# An antibody Fv against a PTS sugar transporter subunit IIB

The surface this antibody covers is a methionine-rich patch of helix and loop, flanked by a lysine and an arginine. It belongs to PTS sugar transporter subunit IIB from *Aerococcus christensenii*. All structures and binding effects described here are predicted by computation, and none has been measured.

Target sequence: MIHIILACAAGMSTSMLVTQMQKAAKTQEEEVSIRAISTSEIDHVVATEKVDLILLGPQVKYQEKTIKERVQSQGVPVAVIAMSDYGRMDGKAVLKAALQMIKG

Starting design: VH: EVQLVESGGGLVQPGGSLRLSCAASGFTLSDYFMVWVRQAPGKGLEWVAFINPYGSSKYYADTMKGRFTISRDNSKNTLYLQMNSLRAEDTAVYYCTRIEDTHLALDVWGQGTLVTVSS VL: DIQMTQSPSSLSASVGDRVTITCSASSSVALVYWYQQKPGKSPKPWIYRDDSLESGVPSRFSGSGSGTDFTLTISSLQPEDFATYYCQHYGDTGLTFGQGTKVEIK

In silico complex, binder last:
């Protein structure tokens, strides 16, 4: 099972995007776990759970470099969700991009 | 057929409390984000509260924060709005509505329940 | 929070007229939704994701816009189009509605 974490300032629209990604995963029969956390939880989560990818909301793009450095020892890739995909709540596009980063 | 029916509205004095219910039929409430929206007489639509499918994440308009509580009982397929410290400006028709899971529009609305706050 | 301001607040037009309603955001937004409400009735979803018509919405309706400025256009106003139209946005911590635009027959 692939484990994807969305990290942002924990908001209403992020919760909606996660649900759209979960719907896309079910339709494509992908075995993925997708959930949102705040950026402050990242260190704890990557230390205690399996994480295959961290996706950052565009509002926290300014933290990308710092977050990559903090999780580098665990080998967890970090990427920022495209502004257009996030704003449109395009769960299918976000999931597709995430799986391409994980699989190859 | 998908339906939402609000109940529990009525006349209440300022400072009073009221609990609204929203009964869902034709769909499983726990699959959906749910919203309360109100409309004062002759006025526009105003968002009140939002709750995720599990009830673990809730958001409120600033003027309702601390006074109103959205909740859900998924075993009864029912959404609630607990309203405390009511004020005259809370007088409105209260609608429950659902966020459709594909297009994200507020697609199903109840007929509304009137809350009147008057001394 | 982002404010959504509709213009005009009300308008009168004749059957057959082209009607344009605008919704302006206080800062850039990605998506806008539109609702139709007739007197004494609950709102109905009308246009989703800026420009997509809900099922059953006549093709004379269209939505457009990006950034801060969004429009709902009725190409040829019909008697059944008299209603109040609301724009709506999903923000980070809440939903925002415009104040509404009432469309009346002249």
């Amino acid at each position: 099972m692939i484990h994807i974490i969305l990290a942002c300032a924990a908001g209403m629209s992020t919760s909606m995007l996660v649900t759209q990604m979960q719907k896309a995963a079910k339709t494509q029969e992908e075995e993925v776990s997708i959930r949102a956390i705040s950026t402050s939880e990242i260190d704890h989560v990557v230390a205690t759970e399996k994480v295959d990818l961290i996706l950052l909301g565009p509002q926290v793009k300014y933290q990308e470099k710092t977050i990559k450095e903090r999780v580098q020892s665990q080998g967890v890739p970090v990427a920022v969700i495209a502004m257009s995909d996030y704003g449109r709540m395009d769960g299918k596009a976000v999931l597709k991009a995430a799986l391409q980063m994980i699989k190859g | 057929e998908v339906q939402l029916v609000e109940s529990g509205g009525g006349l209440v004095q300022p400072g009073g409390s009221l609990r609204l219910s929203c009964a869902a039929s034709g769909f499983t409430l726990s699959d959906y984000f749910m919203v309360w929206v109100r409309q004062a007489p002759g006025k526009g639509l105003e968002w009140v509260a939002f709750i995720n499918p599990y009830g673990s994440s809730k958001y409120y308009a600033d003027t309702m924060k601390g006074r109103f509580t959205i909740s859900r009982d998924n075993s009864k397929n029912t959404l609630y709005l607990q309203m405390n410290s009511l004020r005259a400006e809370d007088t409105a028709v209260y609608y429950c509505t659902r966020i459709e899971d594909t297009h994200l529009a507020l697609d199903v609305w109840g007929q509304g329940t009137l809350v009147t706050v008057s001394s | 929070d982002i404010q959504m301001t509709q213009s005009p607040s009300s308008l009168s037009a004749s059957v057959g007229d082209r009607v344009t309603i605008t919704c302006s955001a206080s800062s850039s937004v990605a998506l806008v939704y539109w609702y139709q409400q007739k007197p004494g009735k609950s709102p109905k979803p009308w246009i989703y994701r800026d420009d997509s018509l809900e099922s059953g919405v006549p093709s004379r309706f269209s939505g457009s816009g990006s950034g801060t400025d969004f429009t709902l256009t009725i190409s040829s106003l019909q008697p059944e189009d008299f209603a109040t139209y609301y724009c709506q946005h999903y923000g980070d911590t809440g939903l925002t509605f415009g104040q509404g635009t009432k469309v009346e027959i002249k």

Numbering runs sequentially along each chain rather than following an antibody scheme. Binder residues are labelled heavy-chain or light-chain, and unlabelled residues are the target's. Each step modifies the reference, meaning the best design so far, and is compared with it.

## Around Met12, Met16 and Arg88

Step 1. Once heavy-chain F50Y and Y59I are introduced, the binder is predicted to bind more weakly. Both lie in CDR-H2. Heavy-chain Phe50 rests against Met12 and Met16, whereas tyrosine reaches only Met12. Heavy-chain Ile59 still lies against Gly11 and Met12, but has no hydroxyl to keep the hydrogen bond to the Ala10 backbone. Either loss could matter, and the starting design remains the reference.

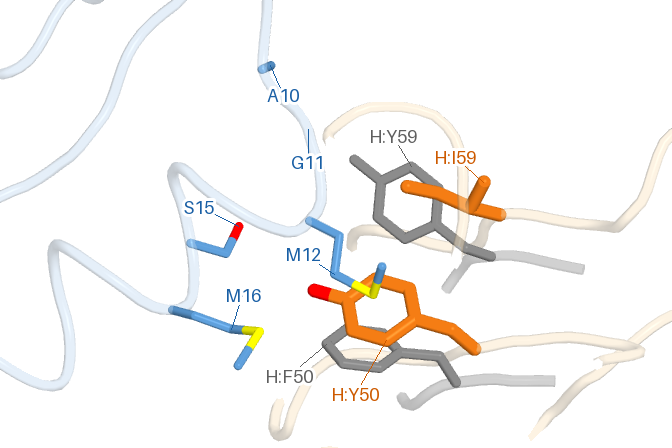
Heavy-chain F50Y and Y59I beside Ala10, Gly11, Met12, Ser15 and Met16, with old side chains in gray, new ones in orange and target residues in blue. Throughout, dashed lines are the polar contacts of just the one model drawn; some don't hold up in repeat predictions, and the text doesn't count them.

Step 2. With light-chain L31E, predicted affinity falls. Glutamate at this CDR-L1 position might be expected to pair with Arg88, but it only rests against it, as leucine does. Elsewhere, heavy-chain Leu104 loses Met16. The binder may be paying to shield a charge from water without earning a salt bridge, and leucine stays.

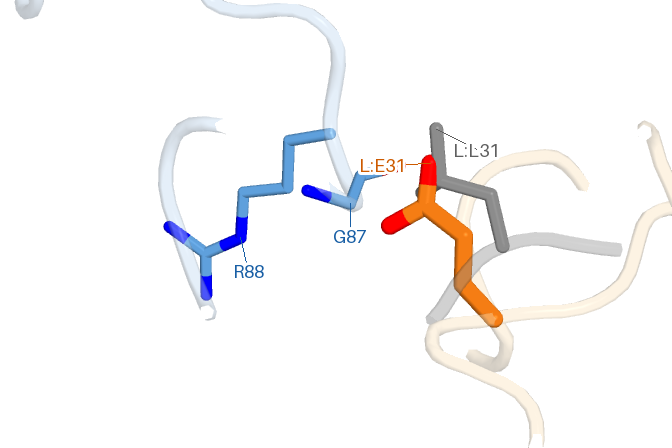
Light-chain L31E with Gly87 and Arg88.

Step 3. Together, heavy-chain F50W and light-chain L31F make for a worse binder in the model. The tryptophan touches Gly11, Met12 and Ser15 but gives up Met16, while the phenylalanine adds Gly87 to the Arg88 contact. Nearby, heavy-chain Tyr59 loses Met12 and light-chain Asp92 loses its hydrogen bond to Ser13. New bonds form elsewhere, so the larger rings seem to rearrange the fit without improving it. Neither is kept.

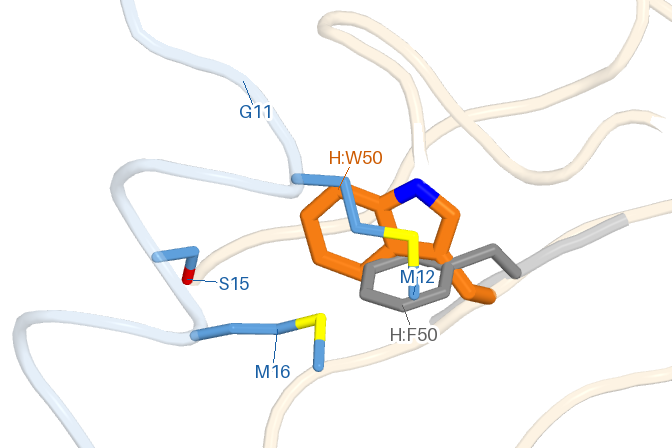
Heavy-chain F50W with Gly11, Met12, Ser15 and Met16.

Step 4. Here is how the variant with heavy-chain F50V and light-chain Y90K fares: it is predicted to bind worse. Valine, like the other replacements at that position, misses Met16. The lysine, in CDR-L3, keeps the tyrosine's contacts with Met12, Met16 and Met89, but brings a charge into nonpolar surroundings, which is probably costly. Heavy-chain Asp101 also loses its backbone hydrogen bonds to Gln20 and Lys23. The pair is dropped.

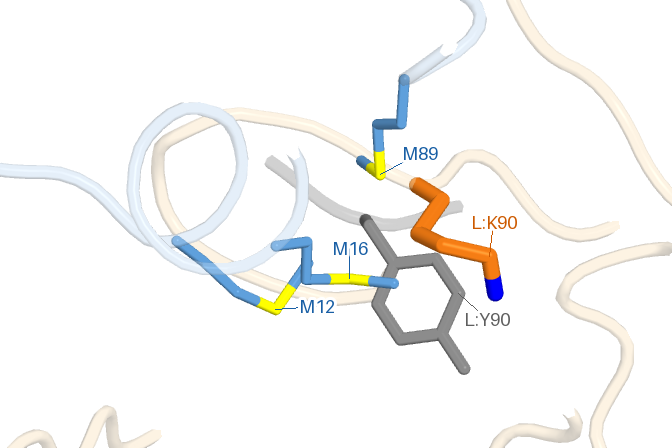
Light-chain Y90K with Met12, Met16 and Met89.

Step 5. For light-chain Y90P with G91Y, the computed verdict is an impaired binder. Proline makes no lasting target contact, and the new tyrosine next door recovers only Met89. Light-chain Asp92 loses its hydrogen bonds to Met12 and Ser13. Adding a proline and removing a glycine both restrict the backbone, so the loop may no longer lie as it did. The reference is unchanged.

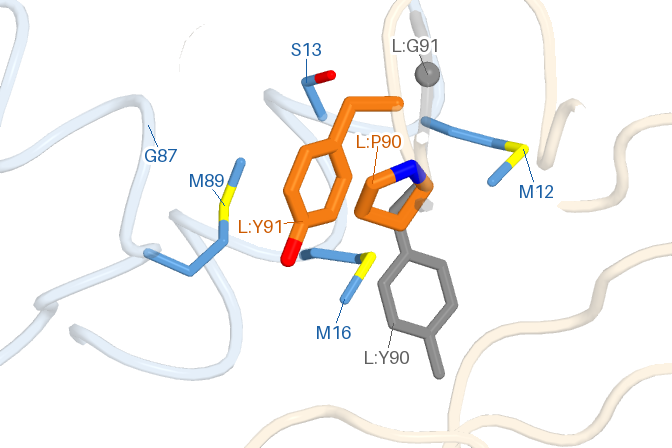
Light-chain Y90P and G91Y with Met12, Ser13, Met16, Gly87 and Met89.

## Lys23, the methionine cluster and Ser15

Step 6. Once heavy-chain T102S is introduced, modelled binding is neither tighter nor weaker. The threonine in CDR-H3 hydrogen-bonds to Lys23, while serine only grazes Gln20 and Lys23. Heavy-chain Tyr59 gains a bond to the Met12 backbone, which may compensate, or the exposed bond to Lys23 may simply be worth little. Threonine is retained.

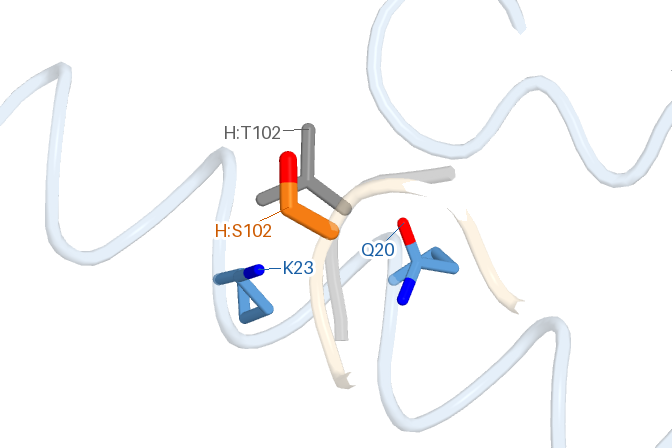
Heavy-chain T102S with Gln20 and Lys23.

Step 7. Through light-chain Y90V, the binder's predicted affinity falls. This step tests the position alone. Valine is nonpolar but short, so it only brushes Met12 and Met16 and misses Met89. Light-chain Leu95 also loses Met12, although heavy-chain Trp47 picks it up. The methionine cluster appears to need reach as well as nonpolar character, and tyrosine stays.

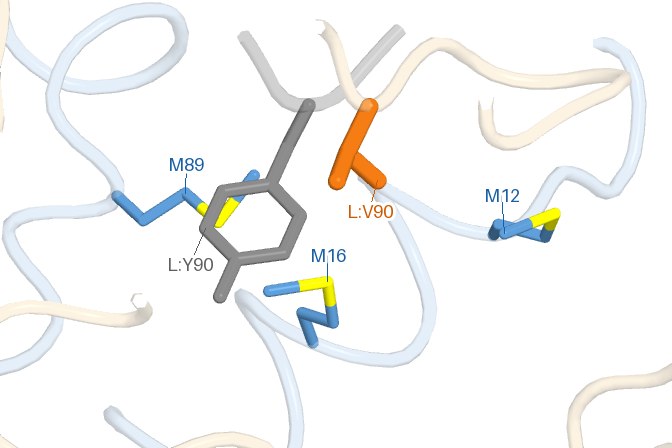
Light-chain Y90V with Met12, Met16 and Met89.

Step 8. Against the target, heavy-chain N52D makes for a better predicted binder. The CDR-H2 asparagine has only a glancing contact with Ser15, and aspartate has no persistent contact at all. Heavy-chain Tyr59 gains a hydrogen bond to the Met12 backbone, but that bond also appears in step 6 without a net benefit, so the contacts do not fully explain the gain. This variant becomes the reference.

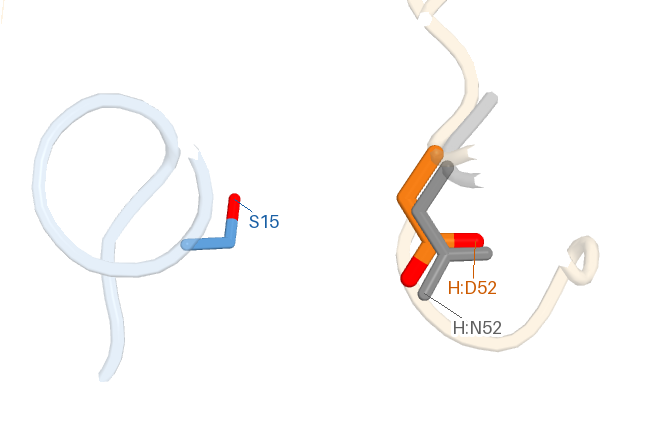
Heavy-chain N52D with Ser15.

## CDR-L3 and CDR-H3 along the Met12 to Lys23 helix

Step 9. The light-chain G94S variant is expected to bind the target worse. Glycine and serine both just skim Met12, and the losses lie elsewhere. Heavy-chain Tyr59 gives up its bond to the Met12 backbone, and light-chain Ala30 loses the packing and backbone hydrogen bond it makes with Arg88 in this reference. A small shift in how the antibody sits could account for this. Glycine stays.

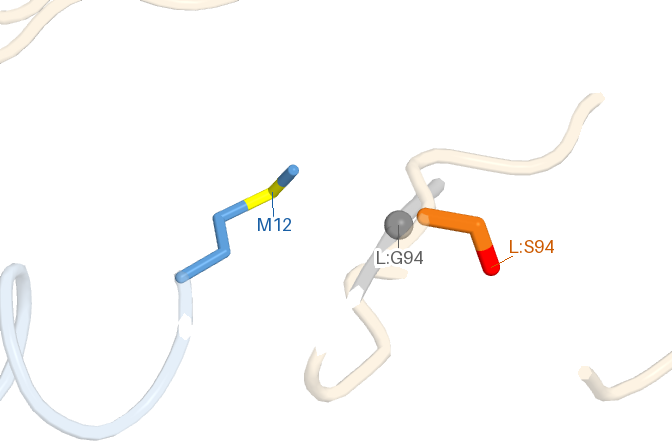
Light-chain G94S with Met12.

Step 10. On heavy-chain D101F with light-chain T93S, the prediction is impaired binding. Phenylalanine keeps the backbone hydrogen bond to Gln20 and lies along Lys23, but forfeits the salt bridge and backbone bond to that lysine. The serine, like the threonine before it, hardly touches Met12. The lost charge pair is the likelier cause, though the substitutions are not tested separately. Both are discarded.

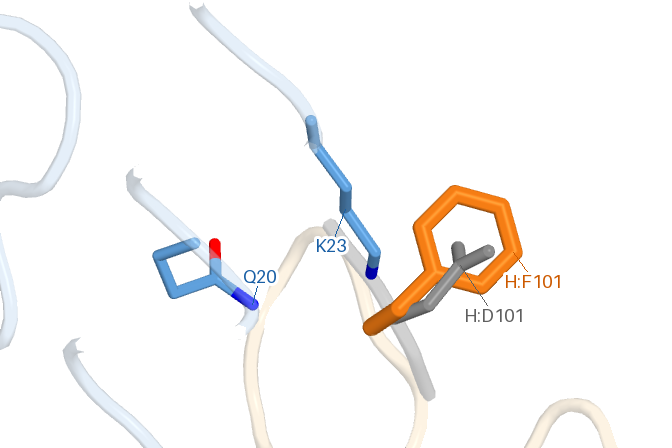
Heavy-chain D101F with Gln20 and Lys23.

Step 11. Once heavy-chain L104E and light-chain Y90F are introduced, the binder becomes far weaker in the model. Heavy-chain Leu104 spans Met16, Gln20 and Met89, whereas glutamate keeps only Met89. The phenylalanine preserves the tyrosine's methionine contacts. Suspicion therefore falls on the glutamate, which trades nonpolar packing for a charge beside methionines, although the missing tyrosine hydroxyl could contribute. The reference stands.

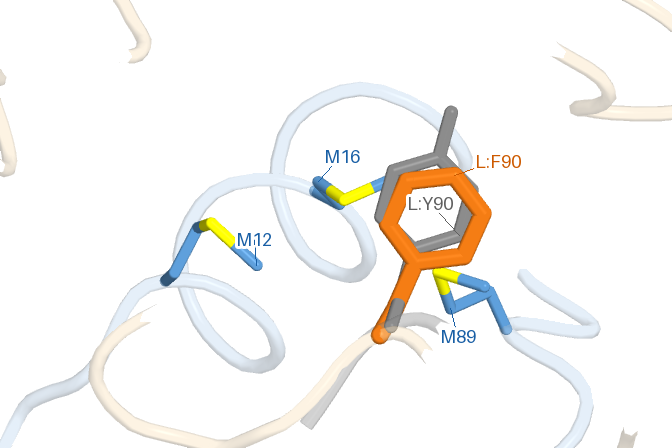
Light-chain Y90F with Met12, Met16 and Met89.

## The Arg88 side and the loops bordering the site

Step 12. With light-chain A30F, computed affinity rises. Alanine at this CDR-L1 position touches Gly87 and Arg88 and makes a backbone hydrogen bond to Arg88. Phenylalanine keeps all of this and extends to Met83 and Ser84. The ring probably helps by covering helix surface that a methyl group cannot reach. It is carried into the new reference.

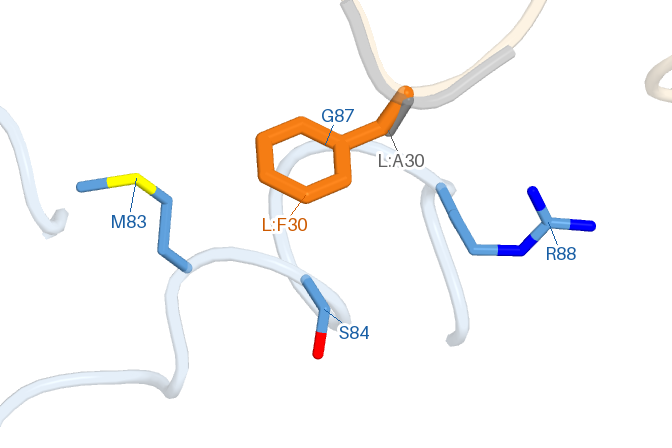
Light-chain A30F with Met83, Ser84, Gly87 and Arg88.

Step 13. Light-chain S52G makes for an essentially unchanged binder in the prediction. Neither residue at this CDR-L2 position stays in contact with the target, so there is little to gain or lose. Serine remains.

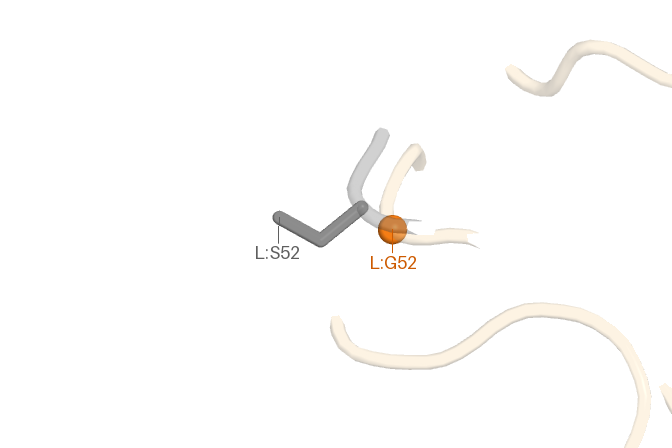
Light-chain S52G, with no target residue close enough to be drawn.

Step 14. The variant carrying heavy-chain A105G and light-chain T93N is predicted to bind better. Where threonine only grazes Met12, the longer asparagine hydrogen-bonds to its backbone. Neighbouring light-chain Asp92 gains a backbone-to-backbone bond with Ser13, while light-chain Tyr90 lets go of Met89. The new bonds offer a plausible explanation. Heavy-chain position 105 has no lasting target contact in either form, but glycine could help by changing how CDR-H3 sits, so the credit cannot be divided. Both substitutions enter the reference.

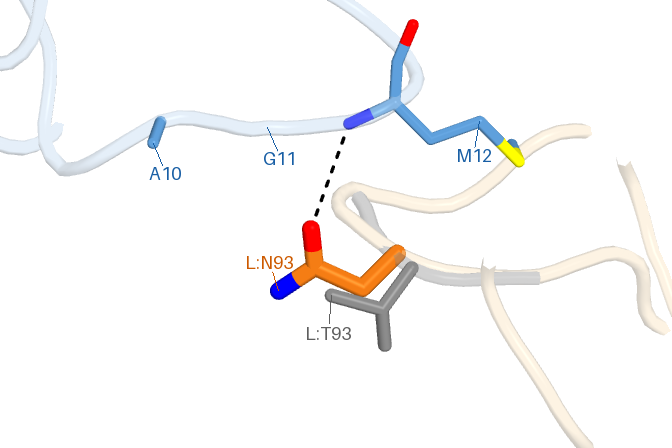
Light-chain T93N with Ala10, Gly11 and Met12.

Step 15. For light-chain G94S on this newer reference, the modelled verdict is an equivalent binder. Serine again only skims Met12, and light-chain Leu95 loses its contact there, but the losses of step 9 do not recur. The effect of this substitution seems to depend on its surroundings. Glycine is kept.

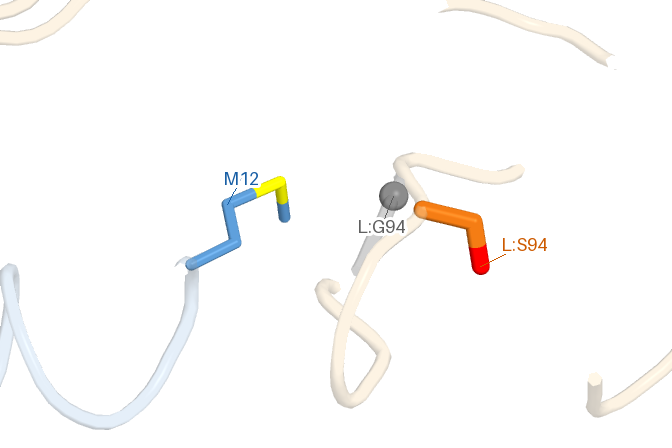
Light-chain G94S with Met12.

Step 16. Once heavy-chain H103N is introduced, predicted binding is about the same. Although it sits in CDR-H3 between residues that touch the target, neither histidine nor asparagine makes a sustained contact. The reference keeps histidine.

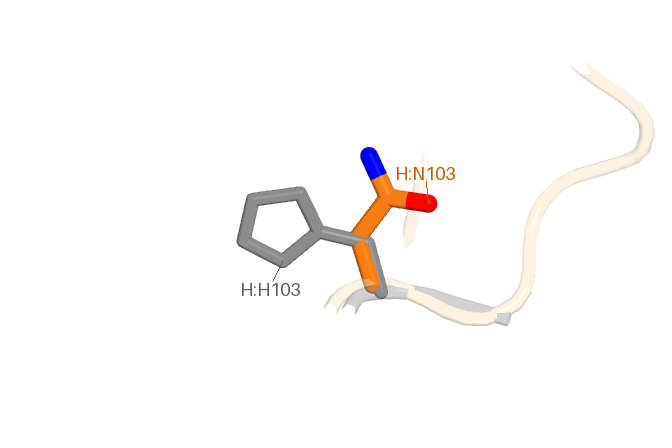
Heavy-chain H103N, with no target residue close enough to be drawn.

## The whole interface

The best design is the reference from step 14, carrying heavy-chain N52D and A105G and light-chain A30F and T93N. It is predicted to bind far better than the starting design, and its interface is modelled with confidence.

Final design: VH: EVQLVESGGGLVQPGGSLRLSCAASGFTLSDYFMVWVRQAPGKGLEWVAFIDPYGSSKYYADTMKGRFTISRDNSKNTLYLQMNSLRAEDTAVYYCTRIEDTHLGLDVWGQGTLVTVSS VL: DIQMTQSPSSLSASVGDRVTITCSASSSVFLVYWYQQKPGKSPKPWIYRDDSLESGVPSRFSGSGSGTDFTLTISSLQPEDFATYYCQHYGDNGLTFGQGTKVEIK

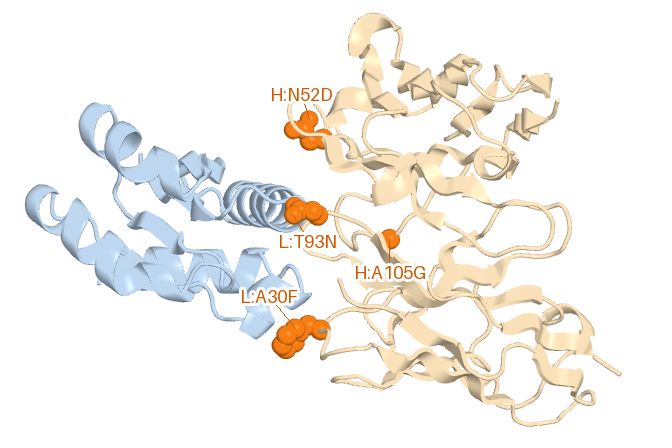
The whole final complex, with the target in pale blue, the binder in pale orange and the side chains that differ from the start as orange spheres.

The predictions favor large nonpolar or aromatic side chains over Met12, Met16 and Met89, supplied here by heavy-chain Phe50 and Leu104 and light-chain Tyr90. They also favor an aromatic ring at light-chain position 30, reaching Met83 and Ser84.

Around this core, the favored design offers hydrogen bonds to the backbone of Met12 and Ser13, through heavy-chain Tyr59 and light-chain Asp92 and Asn93. It pairs heavy-chain Asp101 with Lys23 and light-chain Asp50 with Arg88. Aspartate is also preferred at heavy-chain position 52, for reasons the contacts leave open.

The predictions argue against shortening light-chain Tyr90 and against glutamate at light-chain position 31, despite the nearby arginine. More tentatively, since these changes come in pairs, they discourage losing the Met16 contact of heavy-chain Phe50, removing the charge that meets Lys23, and placing charged side chains among the methionines.